Researcher: The target is a fimbria/pilus periplasmic chaperone from Pseudomonas aeruginosa, with this sequence: MDSRTVADHPIEGSRVIYQGSDKEASINVVNRSGLETVMQSRVSIPDERDDAPFITIKPLTLISPNGQQMLRVLHAGQSLPEDRESLFWLNILDIPRNPRQADTRKFAIRQRLKLFYRPARLSQ

The starting design is a 70-residue minibinder: DFSKVEVSAKQVGNTIIFEITLTYSRNQEKSIEELIKEAKKIAEEAVKKYPPPPGFGDDMFFIFIFQEAE

Where does it sit?

Modeller: The binder's third strand pairs with the target strand running from Lys106 to Arg112, while its first helix covers target Phe107 and Ile109. The structures and every change in binding are computed predictions, with no measurement to confirm them.

Researcher: What comes of isoleucine 65 to threonine, in the binder's third strand?

Modeller: Predicted binding is stronger, and this becomes the current lead. Isoleucine rests against target Arg110 and Arg112. Threonine keeps that packing and adds a hydrogen bond to Arg110, so a small side chain with a hydroxyl seems to suit this charged spot.

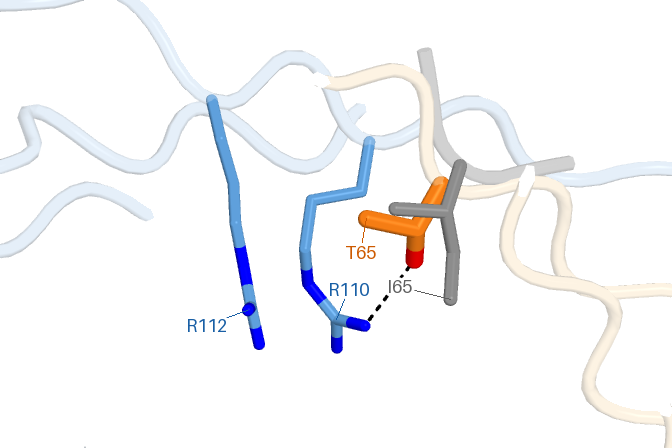
Isoleucine 65 to threonine, with the old side chain gray, the new one orange, and target Arg110 and Arg112 blue. These views use one predicted model apiece and draw its polar contacts as dashes; the text follows the consensus of the predictions, so the two can differ.

Researcher: And lysine 40 to leucine, phenylalanine 61 to leucine and glutamine 67 to glutamate?

Modeller: Predicted binding is about the same, so the lead stays. In the helix, Leu40 meets target Phe107 as lysine does. On the strand, Leu61 keeps target Lys106 but loses Ala108, and Glu67 replaces a hydrogen bond and packing with a salt bridge to target Arg112. The effects may be small or may cancel.

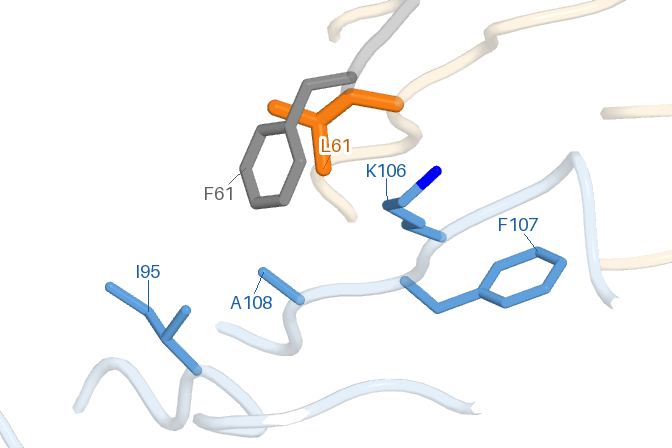
Phenylalanine 61 to leucine, with target Ile95, Lys106, Phe107 and Ala108.

Researcher: What about lysine 40 to valine, isoleucine 63 to leucine and glutamate 70 to arginine?

Modeller: This step ties with the current lead in silico and is not kept. Val40 draws back from target Phe107, while Leu63 settles against target Ala108 and Arg110, which isoleucine only grazes. The binder's terminal residue 70 remains marginal to the interface with either charge.

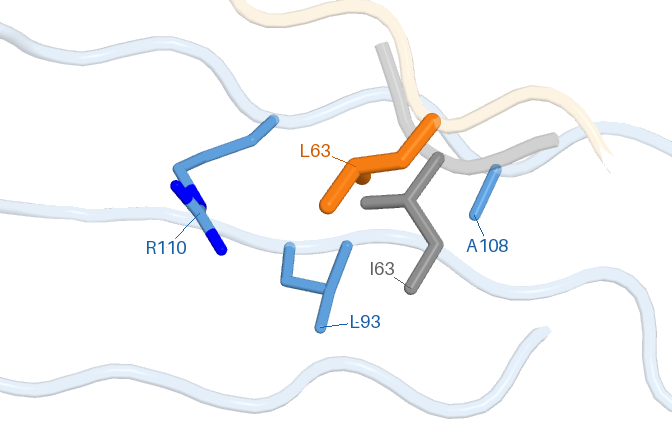
Isoleucine 63 to leucine, with target Leu93, Ala108 and Arg110.

Researcher: How about tyrosine 24 to histidine, phenylalanine 61 to tyrosine and isoleucine 63 to asparagine?

Modeller: Together they give a predicted loss. His24, on the second strand, gains contact with target Ile11, but Tyr61 loses target Ala108, and Asn63 only brushes it. Added polarity near that alanine could be the cost, though no edit is isolated.

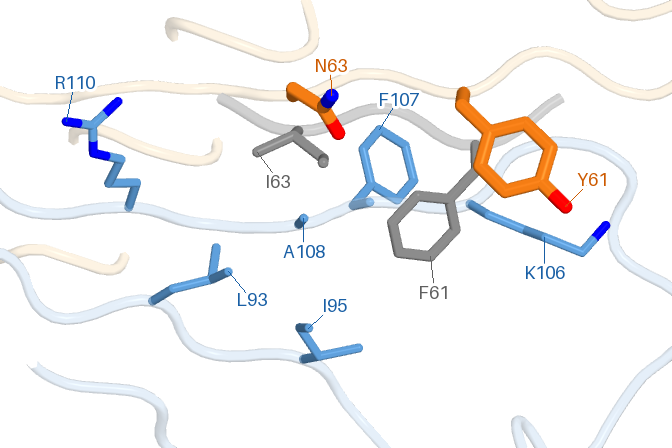
Phenylalanine 61 to tyrosine and isoleucine 63 to asparagine, with target residues including Leu93, Lys106 and Ala108.

Researcher: What does phenylalanine 66 to glutamine do?

Modeller: That variant is predicted to bind more weakly. The strand's backbone hydrogen bonds to target Arg110 and Arg112 survive, but the side chain leaves target Ile109 for Ile11. A polar amide is probably a poor substitute for a ring on this hydrophobic patch.

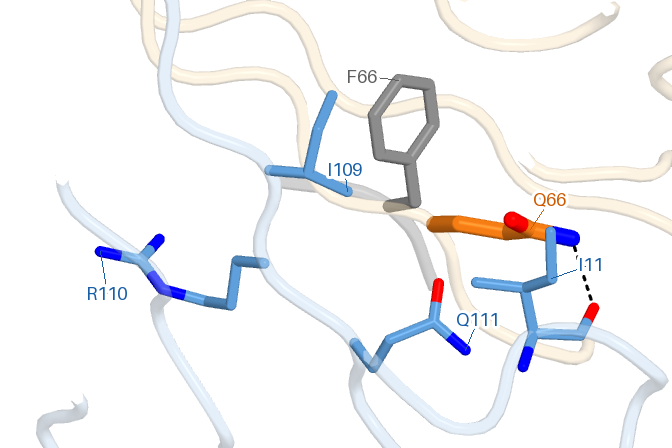
Phenylalanine 66 to glutamine, with target Ile11, Ile109, Arg110 and Gln111.

Researcher: And threonine 65 to tryptophan?

Modeller: Predicted binding is far weaker. No reliable placement of the binder emerges, so there are no new contacts to interpret. Threonine fits against target Arg110 and Arg112, hydrogen bonding to the former, and a bulky indole may not be accommodated there.

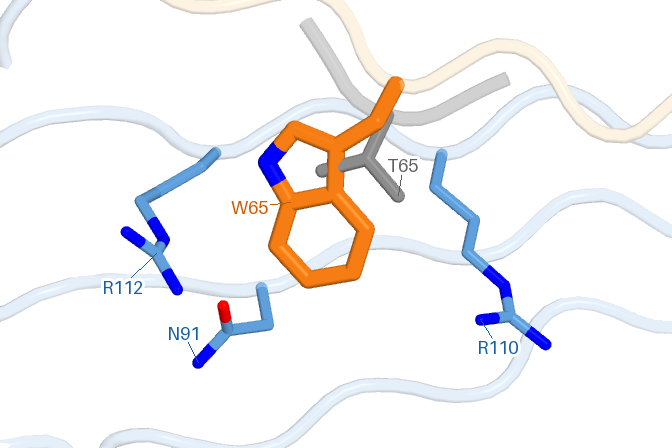
Threonine 65 to tryptophan, with target Asn91, Arg110 and Arg112.

Researcher: What happens with arginine 26 to asparagine, in a binder loop?

Modeller: Predicted binding is essentially unchanged, and the lead stands. Arg26 lies near the positive charges of target Arg15 and Lys114. Asparagine removes that like-charge pairing but hardly reaches either residue, suggesting the repulsion costs little.

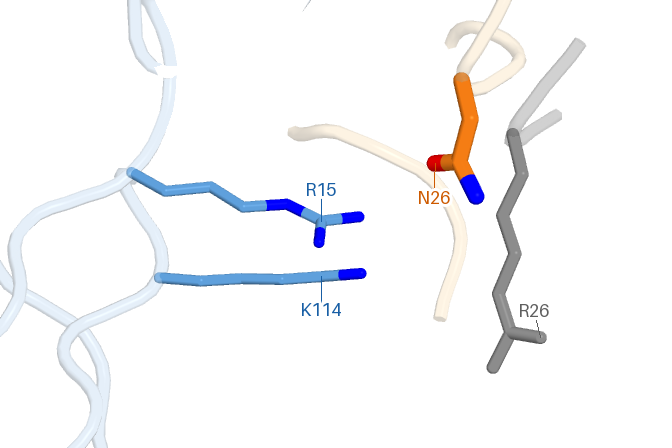
Arginine 26 to asparagine, with target Arg15 and Lys114.

Researcher: Back on the third strand, what about phenylalanine 62 to histidine?

Modeller: It underperforms in silico. Histidine keeps the backbone pairing with target Lys106 and Ala108 and still meets Phe107, but no longer lies against Arg105. The larger, less polar phenyl ring probably covers this surface better.

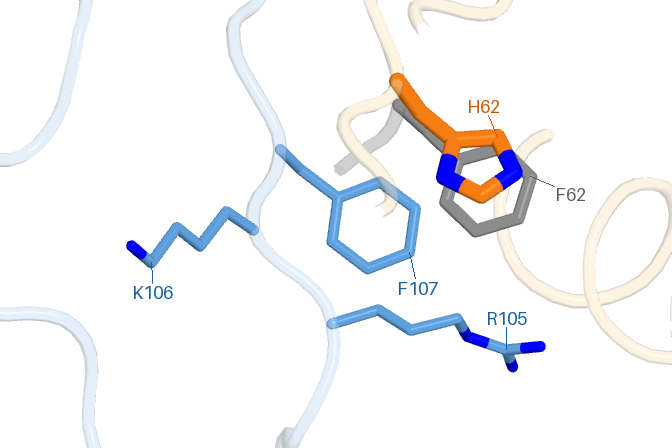
Phenylalanine 62 to histidine, with target Arg105, Lys106 and Phe107.

Researcher: And glutamate 68 to tyrosine, at that strand's end?

Modeller: The result is a predicted loss. Glutamate forms salt bridges with target Arg15 and Lys114, whereas tyrosine leans on Ser14. A new bridge from binder Asp59 to target Lys106 apparently does not compensate, which suggests this basic corner prefers an acid.

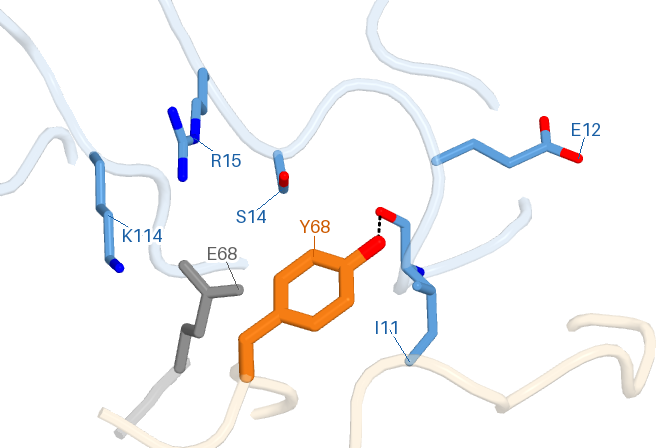
Glutamate 68 to tyrosine, with target residues including Ser14, Arg15 and Lys114.

Researcher: How does lysine 40 to valine fare alone?

Modeller: It is predicted to bind about as tightly as the current lead and is not adopted. Both side chains contact target Phe107 here, so valine can presumably stand in for lysine's hydrocarbon stem. Shifts elsewhere, including a salt bridge from binder Glu19 to target Arg110, bring no net benefit.

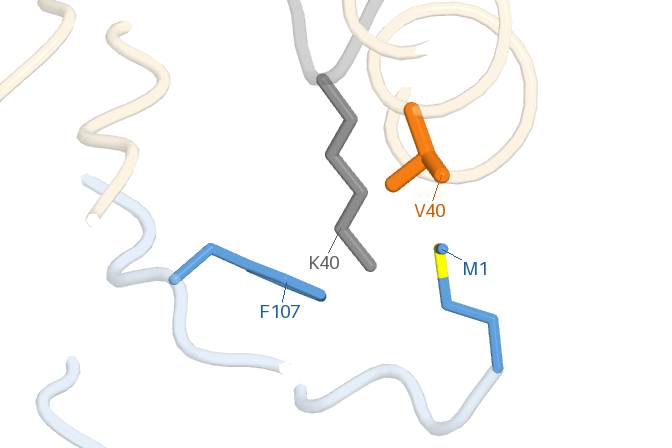
Lysine 40 to valine, with target Met1 and Phe107.

Researcher: What about phenylalanine 66 to tryptophan?

Modeller: There is a large predicted loss. Tryptophan still covers target Ile109 and also reaches Gln111, but the backbone hydrogen bond to Arg112 disappears. The bigger ring may pry the paired strands apart.

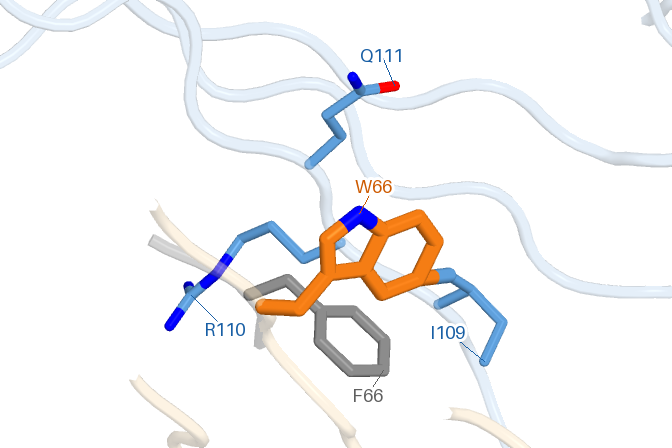
Phenylalanine 66 to tryptophan, with target Ile109, Arg110 and Gln111.

Researcher: And lysine 40 to phenylalanine, methionine 60 to aspartate and glutamate 68 to glutamine?

Modeller: Predicted binding is weaker. Phe40 stays on target Phe107, and Asp60 gains a salt bridge to target Arg105 and backbone pairing with Lys106. Neutral Gln68, however, gives up the bridges to target Arg15 and Lys114. That echoes the tyrosine result, although this step cannot assign the blame.

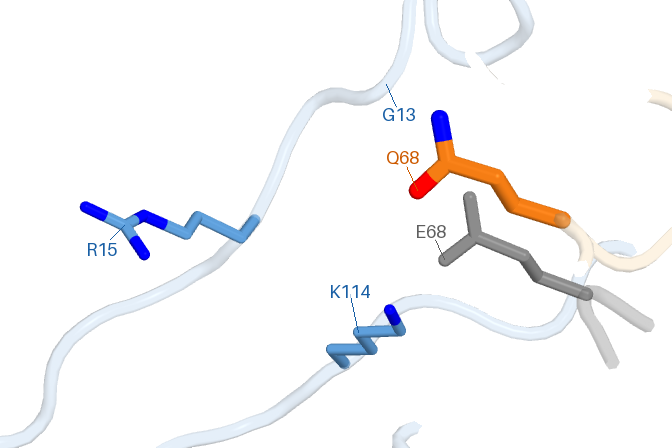
Glutamate 68 to glutamine, with target Gly13, Arg15 and Lys114.

Researcher: What follows from lysine 40 to methionine, phenylalanine 62 to tyrosine and glutamine 67 to aspartate?

Modeller: The design is predicted to bind much more weakly. Met40 and Tyr62 retain their predecessors' contacts. Asp67 forms a salt bridge with target Arg112 in place of glutamine's hydrogen bond and packing, while binder Glu68 loses its bridge to target Lys114. That may contribute, but the contacts do not explain so large a drop.

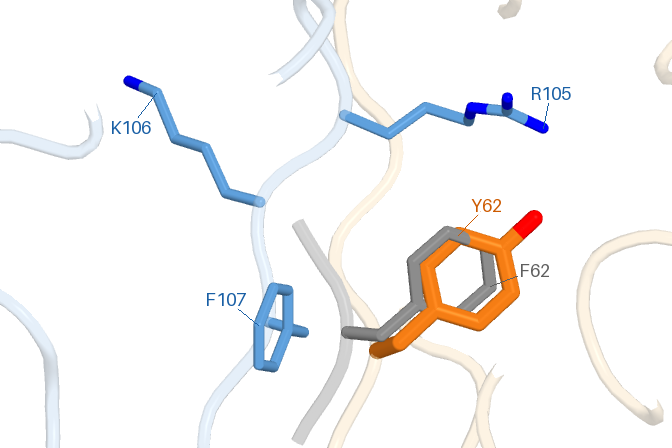
Phenylalanine 62 to tyrosine, with target Arg105, Lys106 and Phe107.

Researcher: What about isoleucine 16 to phenylalanine, on the second strand?

Modeller: It outperforms the current lead in silico and is carried forward alongside Thr65. Neither side chain has a lasting contact with the target. Elsewhere, target Phe107 gains binder Ile36 and Phe61 as partners and loses Phe62. An indirect effect through the binder's fold is possible, but the cause is unclear.

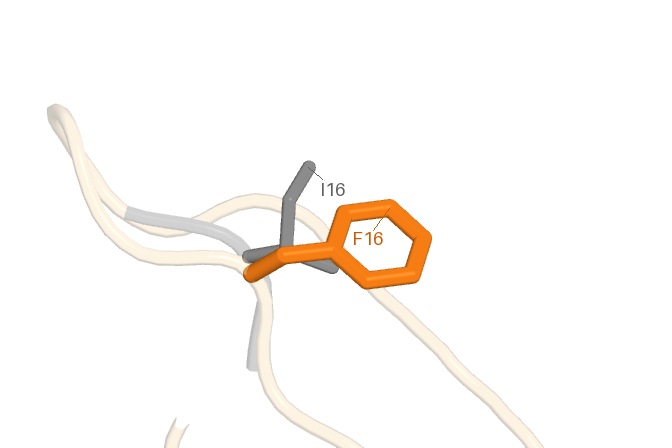
Isoleucine 16 to phenylalanine, with no target residue near enough to draw.

Researcher: And isoleucine 32 to leucine, methionine 60 to leucine and phenylalanine 64 to leucine?

Modeller: This step brings a predicted gain and becomes the current lead. In the helix, Leu32 keeps target Ile11 and adds Gln111. Where Met60 only skims target Lys106, Leu60 pairs its backbone with Thr104 and Lys106 and rests on Arg105. Leu64 preserves phenylalanine's backbone bonds and its contacts with target Phe107 and Ile109. Binder Glu44 also gains a salt bridge to target Arg105. Longer strand pairing is a plausible reason, but no single edit can take the credit.

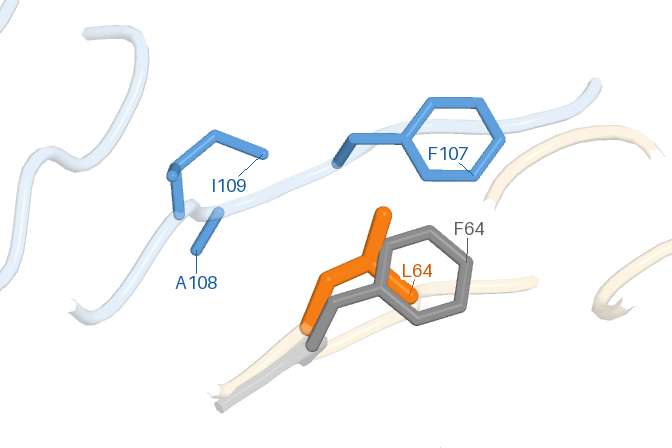
Phenylalanine 64 to leucine, with target Phe107, Ala108 and Ile109.

Researcher: What does phenylalanine 66 to alanine do?

Modeller: Predicted binding is far weaker. The backbone bonds to target Arg110 and Arg112 remain, but a methyl group cannot reach Ile109. Taken with glutamine and tryptophan, this suggests the position needs a hydrophobic side chain of closely matched size.

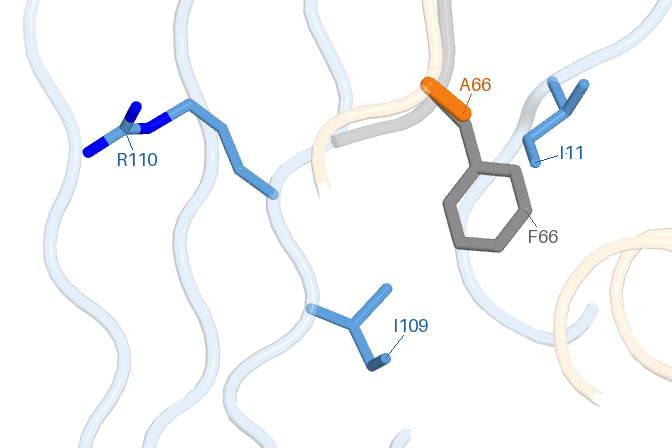
Phenylalanine 66 to alanine, with target Ile11, Ile109 and Arg110.

Researcher: How about leucine 60 to isoleucine, phenylalanine 61 to glutamine and phenylalanine 62 to alanine?

Modeller: The combination underperforms in silico. Ile60 loses the backbone pairing with target Thr104 and Lys106, Gln61 loses target Ala108, and Ala62 loses target Arg105. This end of the strand seems to loosen despite new contacts from binder Ala43 and Val47, though the edits' shares are unknown.

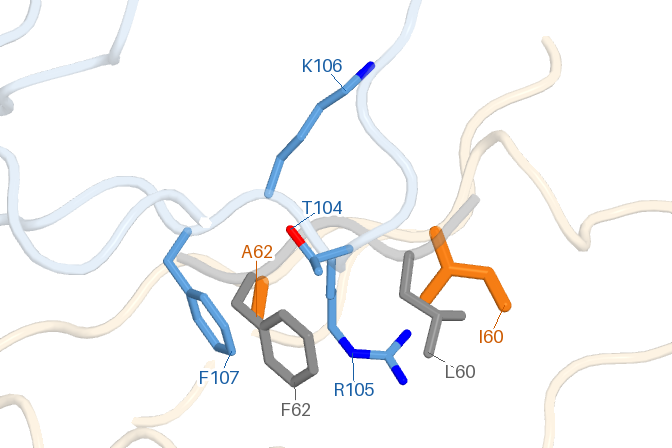
Phenylalanine 62 to alanine and leucine 60 to isoleucine, with target Thr104, Arg105, Lys106 and Phe107.

Researcher: Which design comes out best overall?

Modeller: The one carrying Phe16, Leu32, Leu60, Leu64 and Thr65. It is predicted to bind far more tightly than the start, with a confidently modelled interface. Its sequence is: DFSKVEVSAKQVGNTFIFEITLTYSRNQEKSLEELIKEAKKIAEEAVKKYPPPPGFGDDLFFILTFQEAE

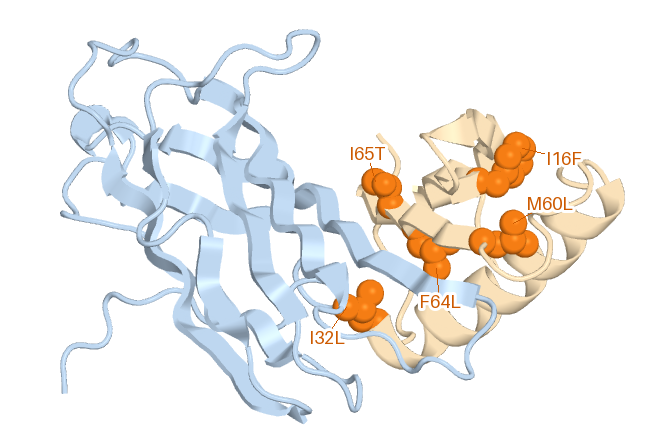
The whole final complex, with the target pale blue, the binder pale orange, and side chains that differ from the start as orange spheres.

Researcher: So what does this target want from a binder?

Modeller: The predictions favor a strand that pairs along target Thr104 to Arg112, with hydrophobic side chains at alternating positions. Binder Leu60 and Phe62 cover target Arg105, Phe62 and Leu64 meet target Phe107, and Leu64 and Phe66 meet target Ile109. The helix adds nonpolar cover, with Leu32 on target Ile11 and Ile36 on target Ile109. Away from the interface, phenylalanine is favored over isoleucine at binder position 16.

They also favor polar partners for the target's basic residues: a small hydrogen-bonding Thr65 beside target Arg110, and an acidic Glu68 for target Arg15 and Lys114. Binder positions 26 and 40 look more tolerant. The predictions argue against tryptophan at 65 or 66, a tiny or polar residue at 66, histidine at 62, and removing the charge at 68.